# Nanobody design against glucose-1-phosphate adenylyltransferase

The target is glucose-1-phosphate adenylyltransferase from Pasteurellaceae, the enzyme that makes ADP-glucose for glycogen synthesis. The sequence used here may represent just one domain.

Target sequence: MIEHTVILPQVTIGKNCVIKRAVIDRHCVIPDGLEIGVNAEEDAKRFRVSKMAIVLVTQSMLDKLAGKKLIRILNIQFSKR

The site is made of strands, their adjoining loops and a short stretch of helix, with hydrophobic side chains lying among charged ones. The binder is a 125-residue nanobody (VHH).

Starting binder: QVQLVESGGGVVQPGRSLRLSCAASGSTDNILTIGWYRQAPGKQRELVASIVIVFDEINYADSVKGRFTISRDNSKNTMYLQMNSLKPEDTAVYYCYAEDVYMDYYHGVDQYDYWGQGTQVTVSS

Co-folded model of the target and the binder:
């Protein structure tokens, strides 16, 4: 479900997403089942929230949510070889 | 870089009307929200009316609903606040406001608030 949302070009949205009151930056890949604009406390932890409660989403924020910390740890171990 | 210039403030009797104008110049393509705030002496600045441009959504403070009307003229890059049935409690400095947002992968979100210098509205008998 998507409502009150501006989606910029070349965005891919996964299945079963709920997106409300947001602006999605170009080239974002929204993973399956992500909820944006549903829980204000969770939105503030993961994304930027504007003065009028618009959730602003970039791909760098989505990369952090997808556990880039684990990917960095794996890459460090692998690259030492 | 947005510049905001207010006009239309003044001293009026209760029950009268004023119309405030806010002319915007500079780079306005990325403006997310525009609106009016006011600040009375000894009080915090409060939202009066806003237009969330990306959704064409208008919001009013409860204290002004039915009396104030926000509008805009895109051809003139100008926003208006029509203030009817003015009361002494509407006395304040009124500020034009714009929220600018720039988004990209490397910087995330760069957000900046622009404020006009304010225009005094005094409602007094």

Residues are numbered sequentially along each chain, without an antibody numbering scheme. All structures and changes in binding are computed, not measured. Each mutant is built on and compared with the baseline, meaning the best design up to that point.

## 1. F55→Q + Q111→D

Binder F55, in CDR2, lies against target H4, T5, R21 and I54, while Q111, in CDR3, only grazes target R48. Taken together, the substitutions are predicted to strongly disfavor binding, and the baseline stays.

The mutant cannot be placed reliably on the target. Trading an aromatic ring for a polar amide may cost important packing, but the aspartate could also contribute.

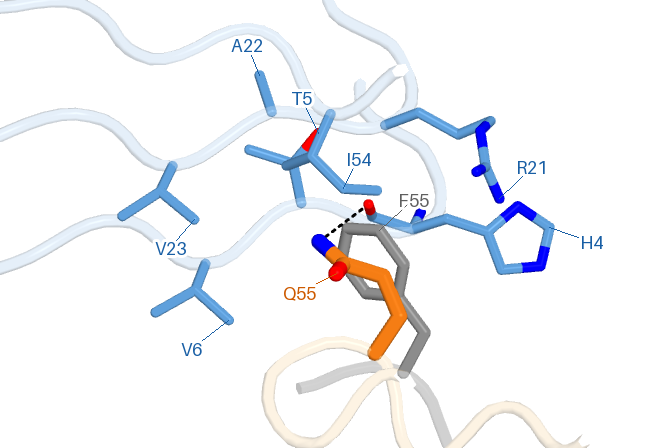
F55→Q beside target H4, T5, R21 and I54, with the old side chain gray, the new one orange and target residues blue. Here and below, any dashes link polar atoms that lie close in one sampled model; the discussion ignores those that don't recur across predictions.

## 2. F55→Y + V109→I

Binder F55 covers the target patch around H4 and I54. V109, in CDR3, touches target R48 and L56 and hydrogen-bonds to R48 through its backbone. With both substitutions installed, the nanobody is expected to be an inferior binder, so neither is kept.

No dependable pose emerges, although the changes add only a hydroxyl and a methyl group. The fit may be tight at one of these positions, but there are no contacts to show which.

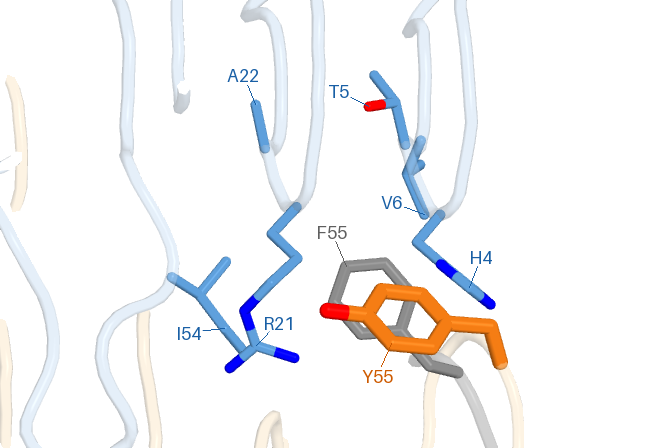
F55→Y with target H4, T5, R21 and I54.

## 3. L32→V + F55→K + E57→L

Binder L32, in CDR1, and F55 both touch target I54, and binder E57 forms a salt bridge with target R21. The model marks this mutant as probably a much worse binder, and it is dropped.

Its position on the target is unresolved. Leucine cannot keep the salt bridge, lysine brings positive charge toward R21, and valine has less reach toward I54. Any of these could be responsible.

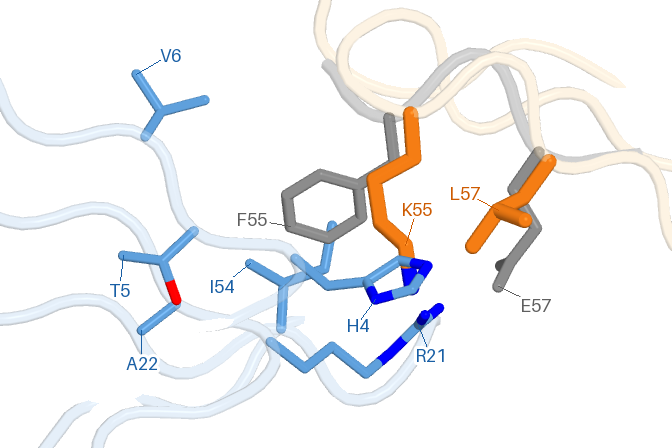
F55→K and E57→L, laid onto the earlier design's pose, near target H4, T5, R21 and I54.

## 4. D104→P

Binder D104, in CDR3, makes only glancing contact with target D25 and T58. The change to proline decreases predicted affinity, leaving the baseline as it is.

P104 has no lasting contact, and the pose shifts. Binder Y102 gains a hydrogen bond and packing with target D25, and E99 reaches target S50. However, binder T33, Y37 and M103 lose target M52, K51 and D25, respectively. Proline probably reshapes the loop, with effects across the interface.

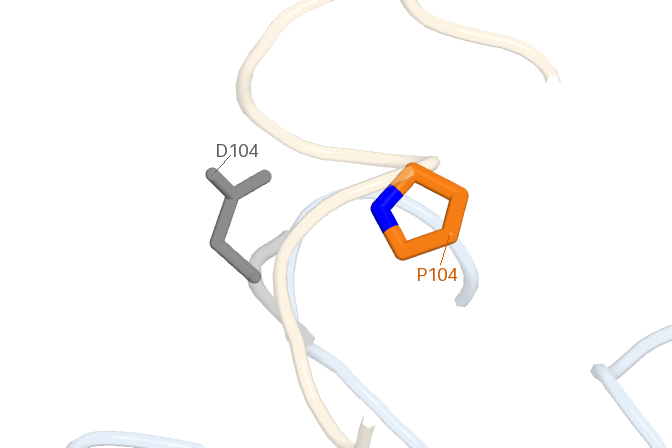
D104→P, with the old binder laid onto the new pose and no target residue close enough to draw.

## 5. F55→L + V109→I

Binder F55 spans target H4, T5, R21 and I54, and V109 rests on target R48 and L56. Predicted binding goes down relative to the baseline, and the pair is set aside.

L55 keeps R21 and I54 but loses H4 and T5. I109 retains valine's contacts and adds target T58 and M61. Elsewhere, binder V54 gains target V6 and V23, while Y105 loses its backbone hydrogen bond to target S60. The gains apparently do not repay the losses, though the two substitutions cannot be judged separately.

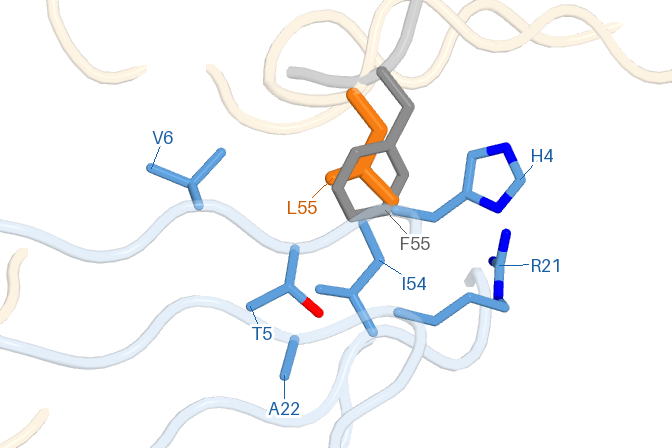
F55→L with target H4, T5, R21 and I54.

## 6. Q111→R

Binder Q111 sits at the fringe of the interface, just brushing target R48. Once the substitution is made, the modelled interaction is strengthened, and this mutant becomes the baseline.

R111 lies against R48 despite their shared positive charge. Binder F55 also gains target V6, and E99 gains packing with target S50 and K51. Arginines can stack their flat ends and long stems, so the added contact plausibly outweighs the repulsion.

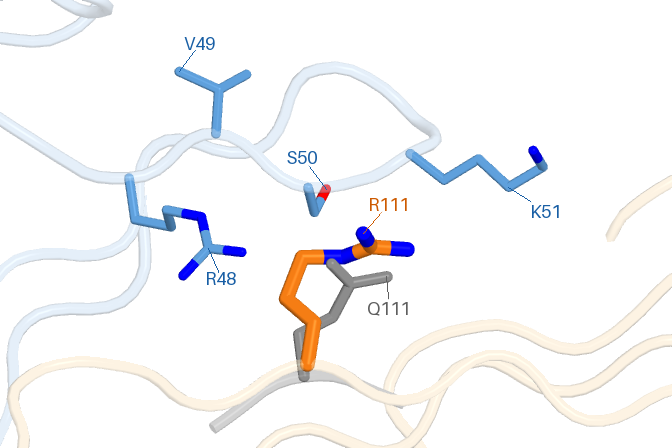
Q111→R alongside target R48, V49, S50 and K51.

## 7. L32→F + Y105→P

Binder L32 reaches only target I54. Y105, in CDR3, touches target Q59 and S60, with a backbone hydrogen bond to S60 and another hydrogen bond to D63. Together, the substitutions appear to favor binding in the prediction, and both are carried forward.

F32 spreads across target V23, S50, I54 and L56. P105 meets target D25 and R26 and forms a backbone-to-backbone hydrogen bond with S60. Binder G108 gains a backbone bond to S60 and V54 touches target V6, while V109 loses its bond to R48 and M103 leaves target V57. The larger ring probably fills a hydrophobic patch and proline may steady the loop, but this mutant cannot divide the credit.

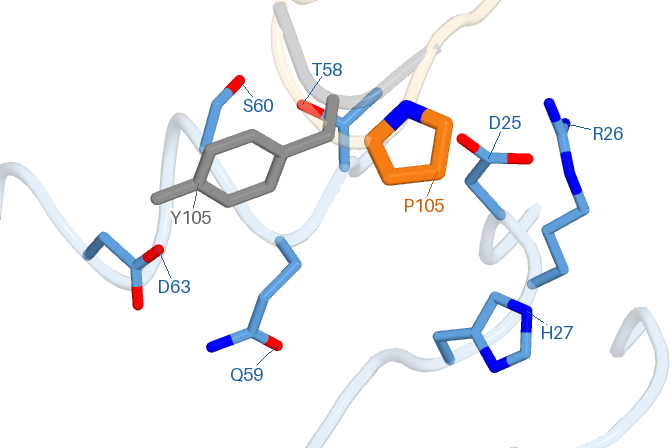
Y105→P among target D25, R26, Q59, S60 and D63.

## 8. F55→L + E99→L

Binder F55 now touches target H4, T5, V6, V23 and I54. E99, in CDR3, lies against target S50 and K51 and hydrogen-bonds to the K51 backbone. With both leucines installed, the nanobody is predicted to be a far inferior binder, and the baseline holds.

The model finds no convincing pose. Leucine cannot make glutamate's side-chain hydrogen bond, and it covered less surface at position 55 in mutant 5. Both losses may matter.

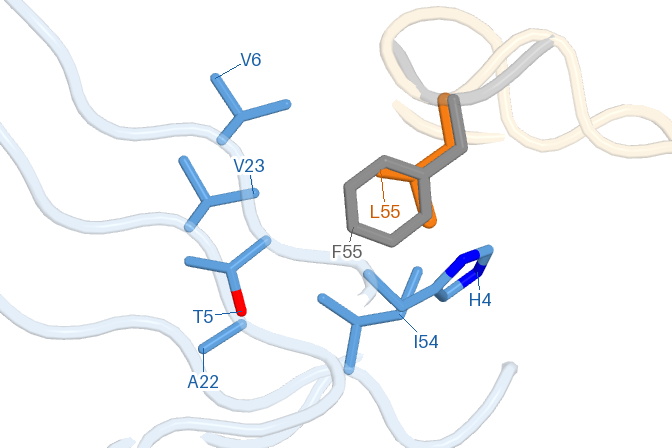
F55→L, laid onto the earlier design's pose, with target H4, T5, V6, V23 and I54.

## 9. Y106→D

Binder Y106, in CDR3, has only marginal contact with target S60. By the prediction, this is probably a neutral change, and the baseline keeps tyrosine.

D106 is just as loosely associated with S60. The similar outcome for such different side chains suggests that this one contributes little to the interface.

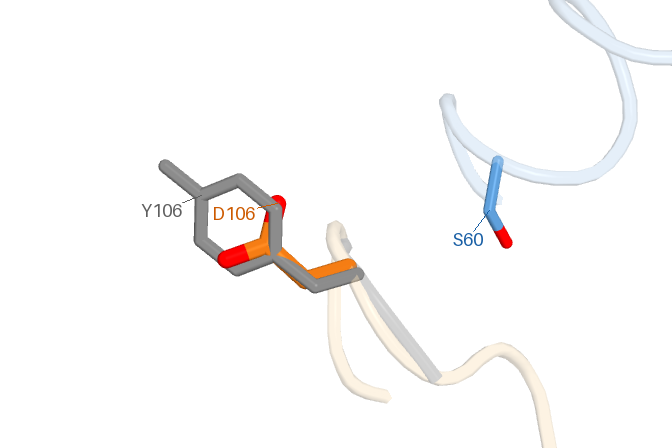
Y106→D next to target S60.

## 10. D113→K

Binder D113, in CDR3, lies just within reach of target K51. The change to lysine sharply decreases predicted affinity and is not retained.

No trustworthy pose remains. Reversing the charge may turn attraction to K51 into repulsion, or it may disturb the base of CDR3. The faint original contact does not explain so large an effect by itself.

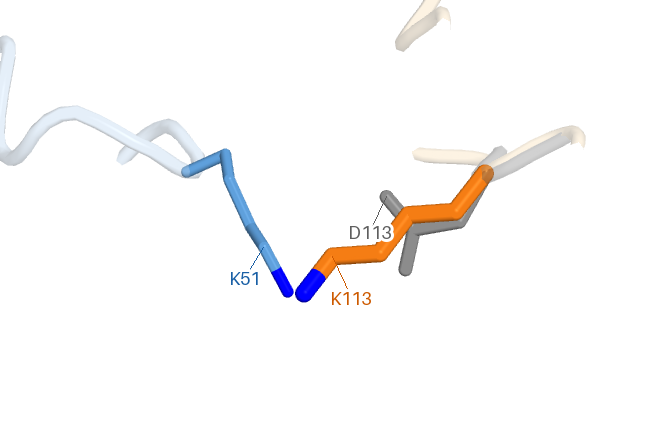
D113→K, laid onto the earlier design's pose, near target K51.

## 11. V54→M + Y97→A + R111→W

Binder V54, Y97 and R111 rest against target V6, K51 and R48, respectively. Computed binding falls far below the baseline, and all three substitutions are discarded.

The mutant's placement is uncertain. Alanine removes the ring that meets K51, while methionine and tryptophan add bulk that may not fit. No single cause can be picked out.

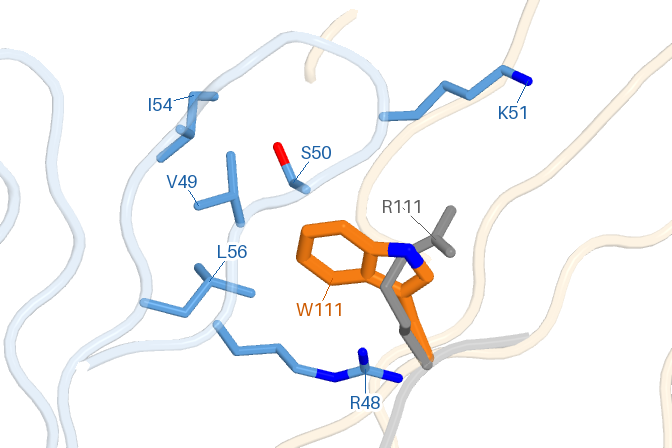
R111→W, laid onto the earlier design's pose, with target R48, S50, K51 and L56.

## 12. P105→D

Binder P105 touches target D25 and R26 and shares a backbone hydrogen bond with target S60. Once aspartate replaces it, the predicted interaction is severely undermined, so proline stays.

D105 loses those contacts and puts a negative charge close to D25. Binder G108 also loses its bond to S60, although V109 regains its backbone bond to target R48. Repulsion and a less constrained loop are both likely contributors.

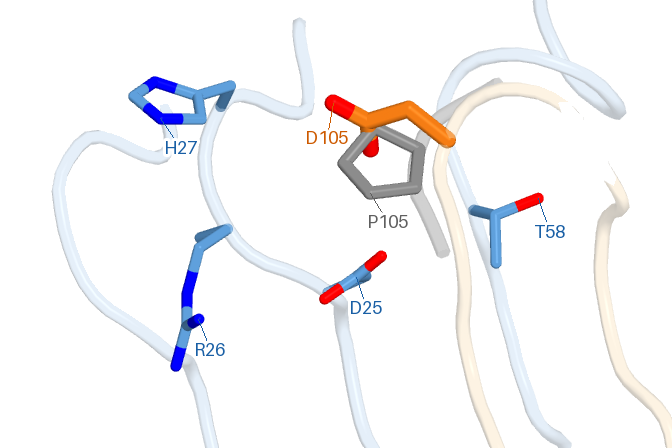
P105→D with target D25, R26, H27 and T58.

## 13. G108→L

Binder G108, in CDR3, hydrogen-bonds to target S60 through its backbone. Taken on its own, the substitution appears to strongly disfavor binding in the model, and it is left behind.

L108 loses that bond and merely skims target K64. Binder P105 loses both its S60 bond and its contact with target D25, and M103 leaves target T58. Glycine probably permits a close approach or a backbone turn that leucine cannot manage.

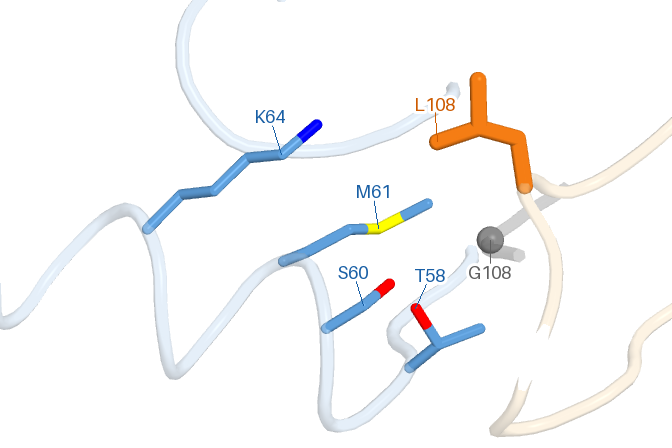
G108→L near target T58, S60, M61 and K64.

## 14. F32→L

Binder F32 covers target V23, S50, I54 and L56. With leucine restored, the nanobody is expected to be an inferior binder, so the baseline keeps phenylalanine.

L32 reaches only I54, and binder V109 recovers its backbone bond to target R48 without making up the difference. This reversal isolates one substitution from mutant 7 and supports a benefit from the ring, most likely through broader hydrophobic packing.

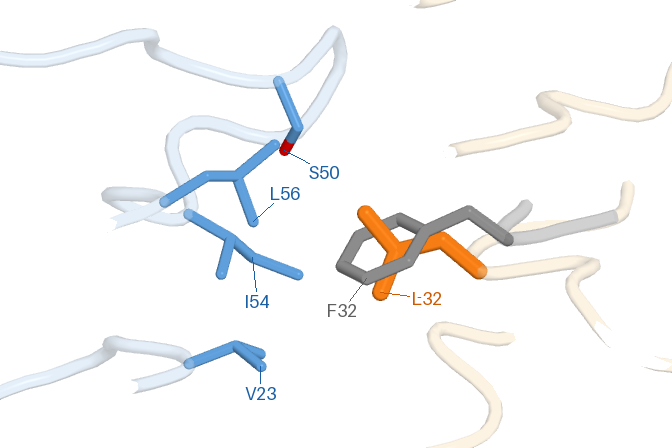
F32→L against target V23, S50, I54 and L56.

## 15. Y102→I + P105→Y + R111→Q

Binder Y102 has no persistent target contact. P105 engages target D25, R26 and S60, and R111 lies against target R48. The prediction marks this mutant as probably a much worse binder, and the baseline is unchanged.

I102 also stays clear of the target, and Y105 touches only target Q59. Q111 contacts and hydrogen-bonds to R48, and binder V109 regains its own bond there. Meanwhile, binder F32 and E99 lose target S50, and V54 loses target V6. Undoing two earlier substitutions probably loosens the fit, though a role for I102 cannot be excluded.

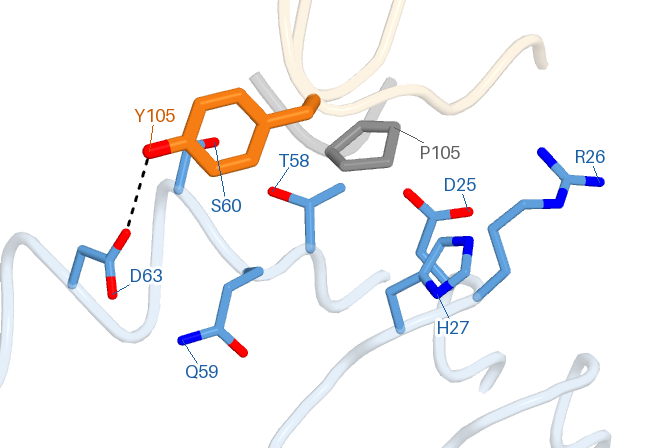
P105→Y with target D25, R26, Q59, S60 and D63.

## 16. V54→I + F55→N + D104→Q

Binder V54 touches target V6, and F55 covers target H4, T5, V6, V23 and I54. Binder D104 grazes target D25, T58 and S60. The combined change greatly decreases predicted affinity and is not adopted.

The model cannot settle on a pose. A small polar asparagine seems ill suited to the partly hydrophobic patch under F55, but the other two substitutions remain possible causes.

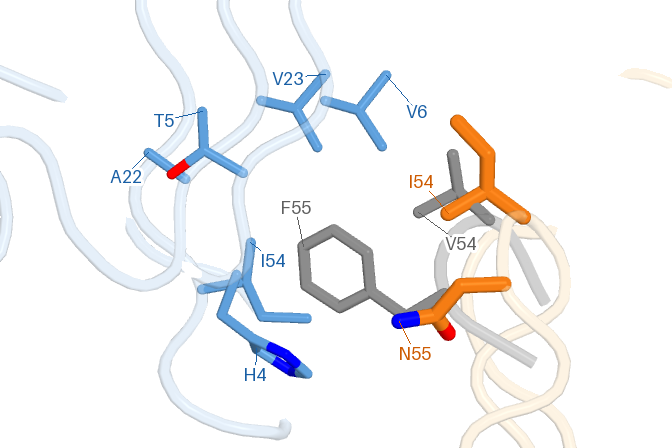
F55→N and V54→I, laid onto the earlier design's pose, near target H4, T5, V6, V23 and I54.

## 17. V54→P + D100→E + Y102→F

Binder V54 contacts target V6, while D100 and Y102, in CDR3, have no sustained contact with the target. Predicted binding goes up relative to the baseline, and all three substitutions are carried forward.

P54 only brushes V6, E100 and F102 remain out of steady contact, and binder V52 loses target I54. The contacts do not explain the improvement. An effect on loop shape is possible, but no one substitution can be credited.

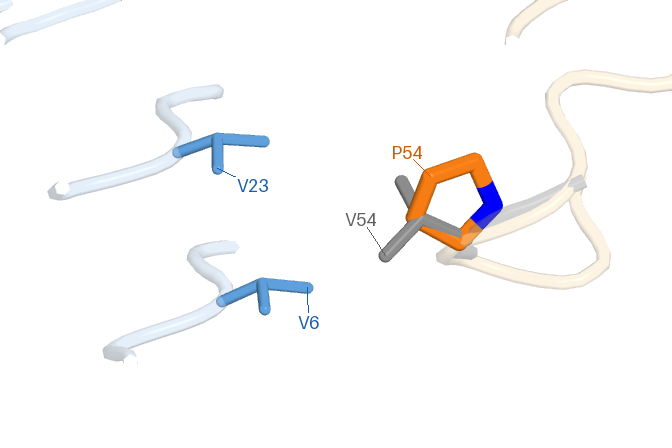
V54→P with target V6 and V23.

## The final design

Mutant 17 is the best design overall and is predicted to bind far better than the start, with a confidently modelled interface. It carries L32→F + V54→P + D100→E + Y102→F + Y105→P + Q111→R.

Final binder: QVQLVESGGGVVQPGRSLRLSCAASGSTDNIFTIGWYRQAPGKQRELVASIVIPFDEINYADSVKGRFTISRDNSKNTMYLQMNSLKPEDTAVYYCYAEEVFMDPYHGVDRYDYWGQGTQVTVSS

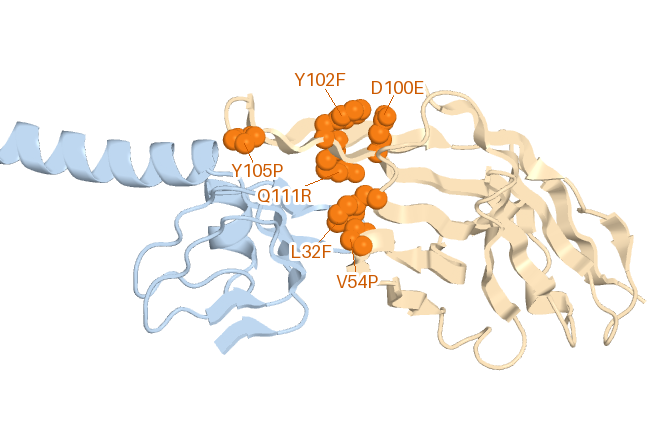
The whole final complex, with the target pale blue, the binder pale orange and the side chains that differ from the start as orange spheres.

## What the target wants from a binder

The predictions favor broad hydrophobic coverage of target V6, V23, I54 and L56. Phenylalanine at binder position 32 outperforms leucine, and V101, M103 and V109 join it around target L56. Binder F55 also looks worth keeping: every mutant that replaces it fares worse, although it is never changed alone.

Around this core, the favored design pairs binder E57 with target H4 and R21, and binder E99 with the backbone of target K51. Binder Y37 and Y97 flank K51, while L47 and V52 meet target M52. Arginine is favored over glutamine at binder position 111, even beside target R48.

In CDR3, the predictions favor P105 and G108, whose backbones hydrogen-bond to target S60, and they accept either tyrosine or aspartate at 106. They argue against proline at 104, aspartate at 105 near target D25, a bulky residue such as leucine at 108, and lysine in place of D113 near target K51.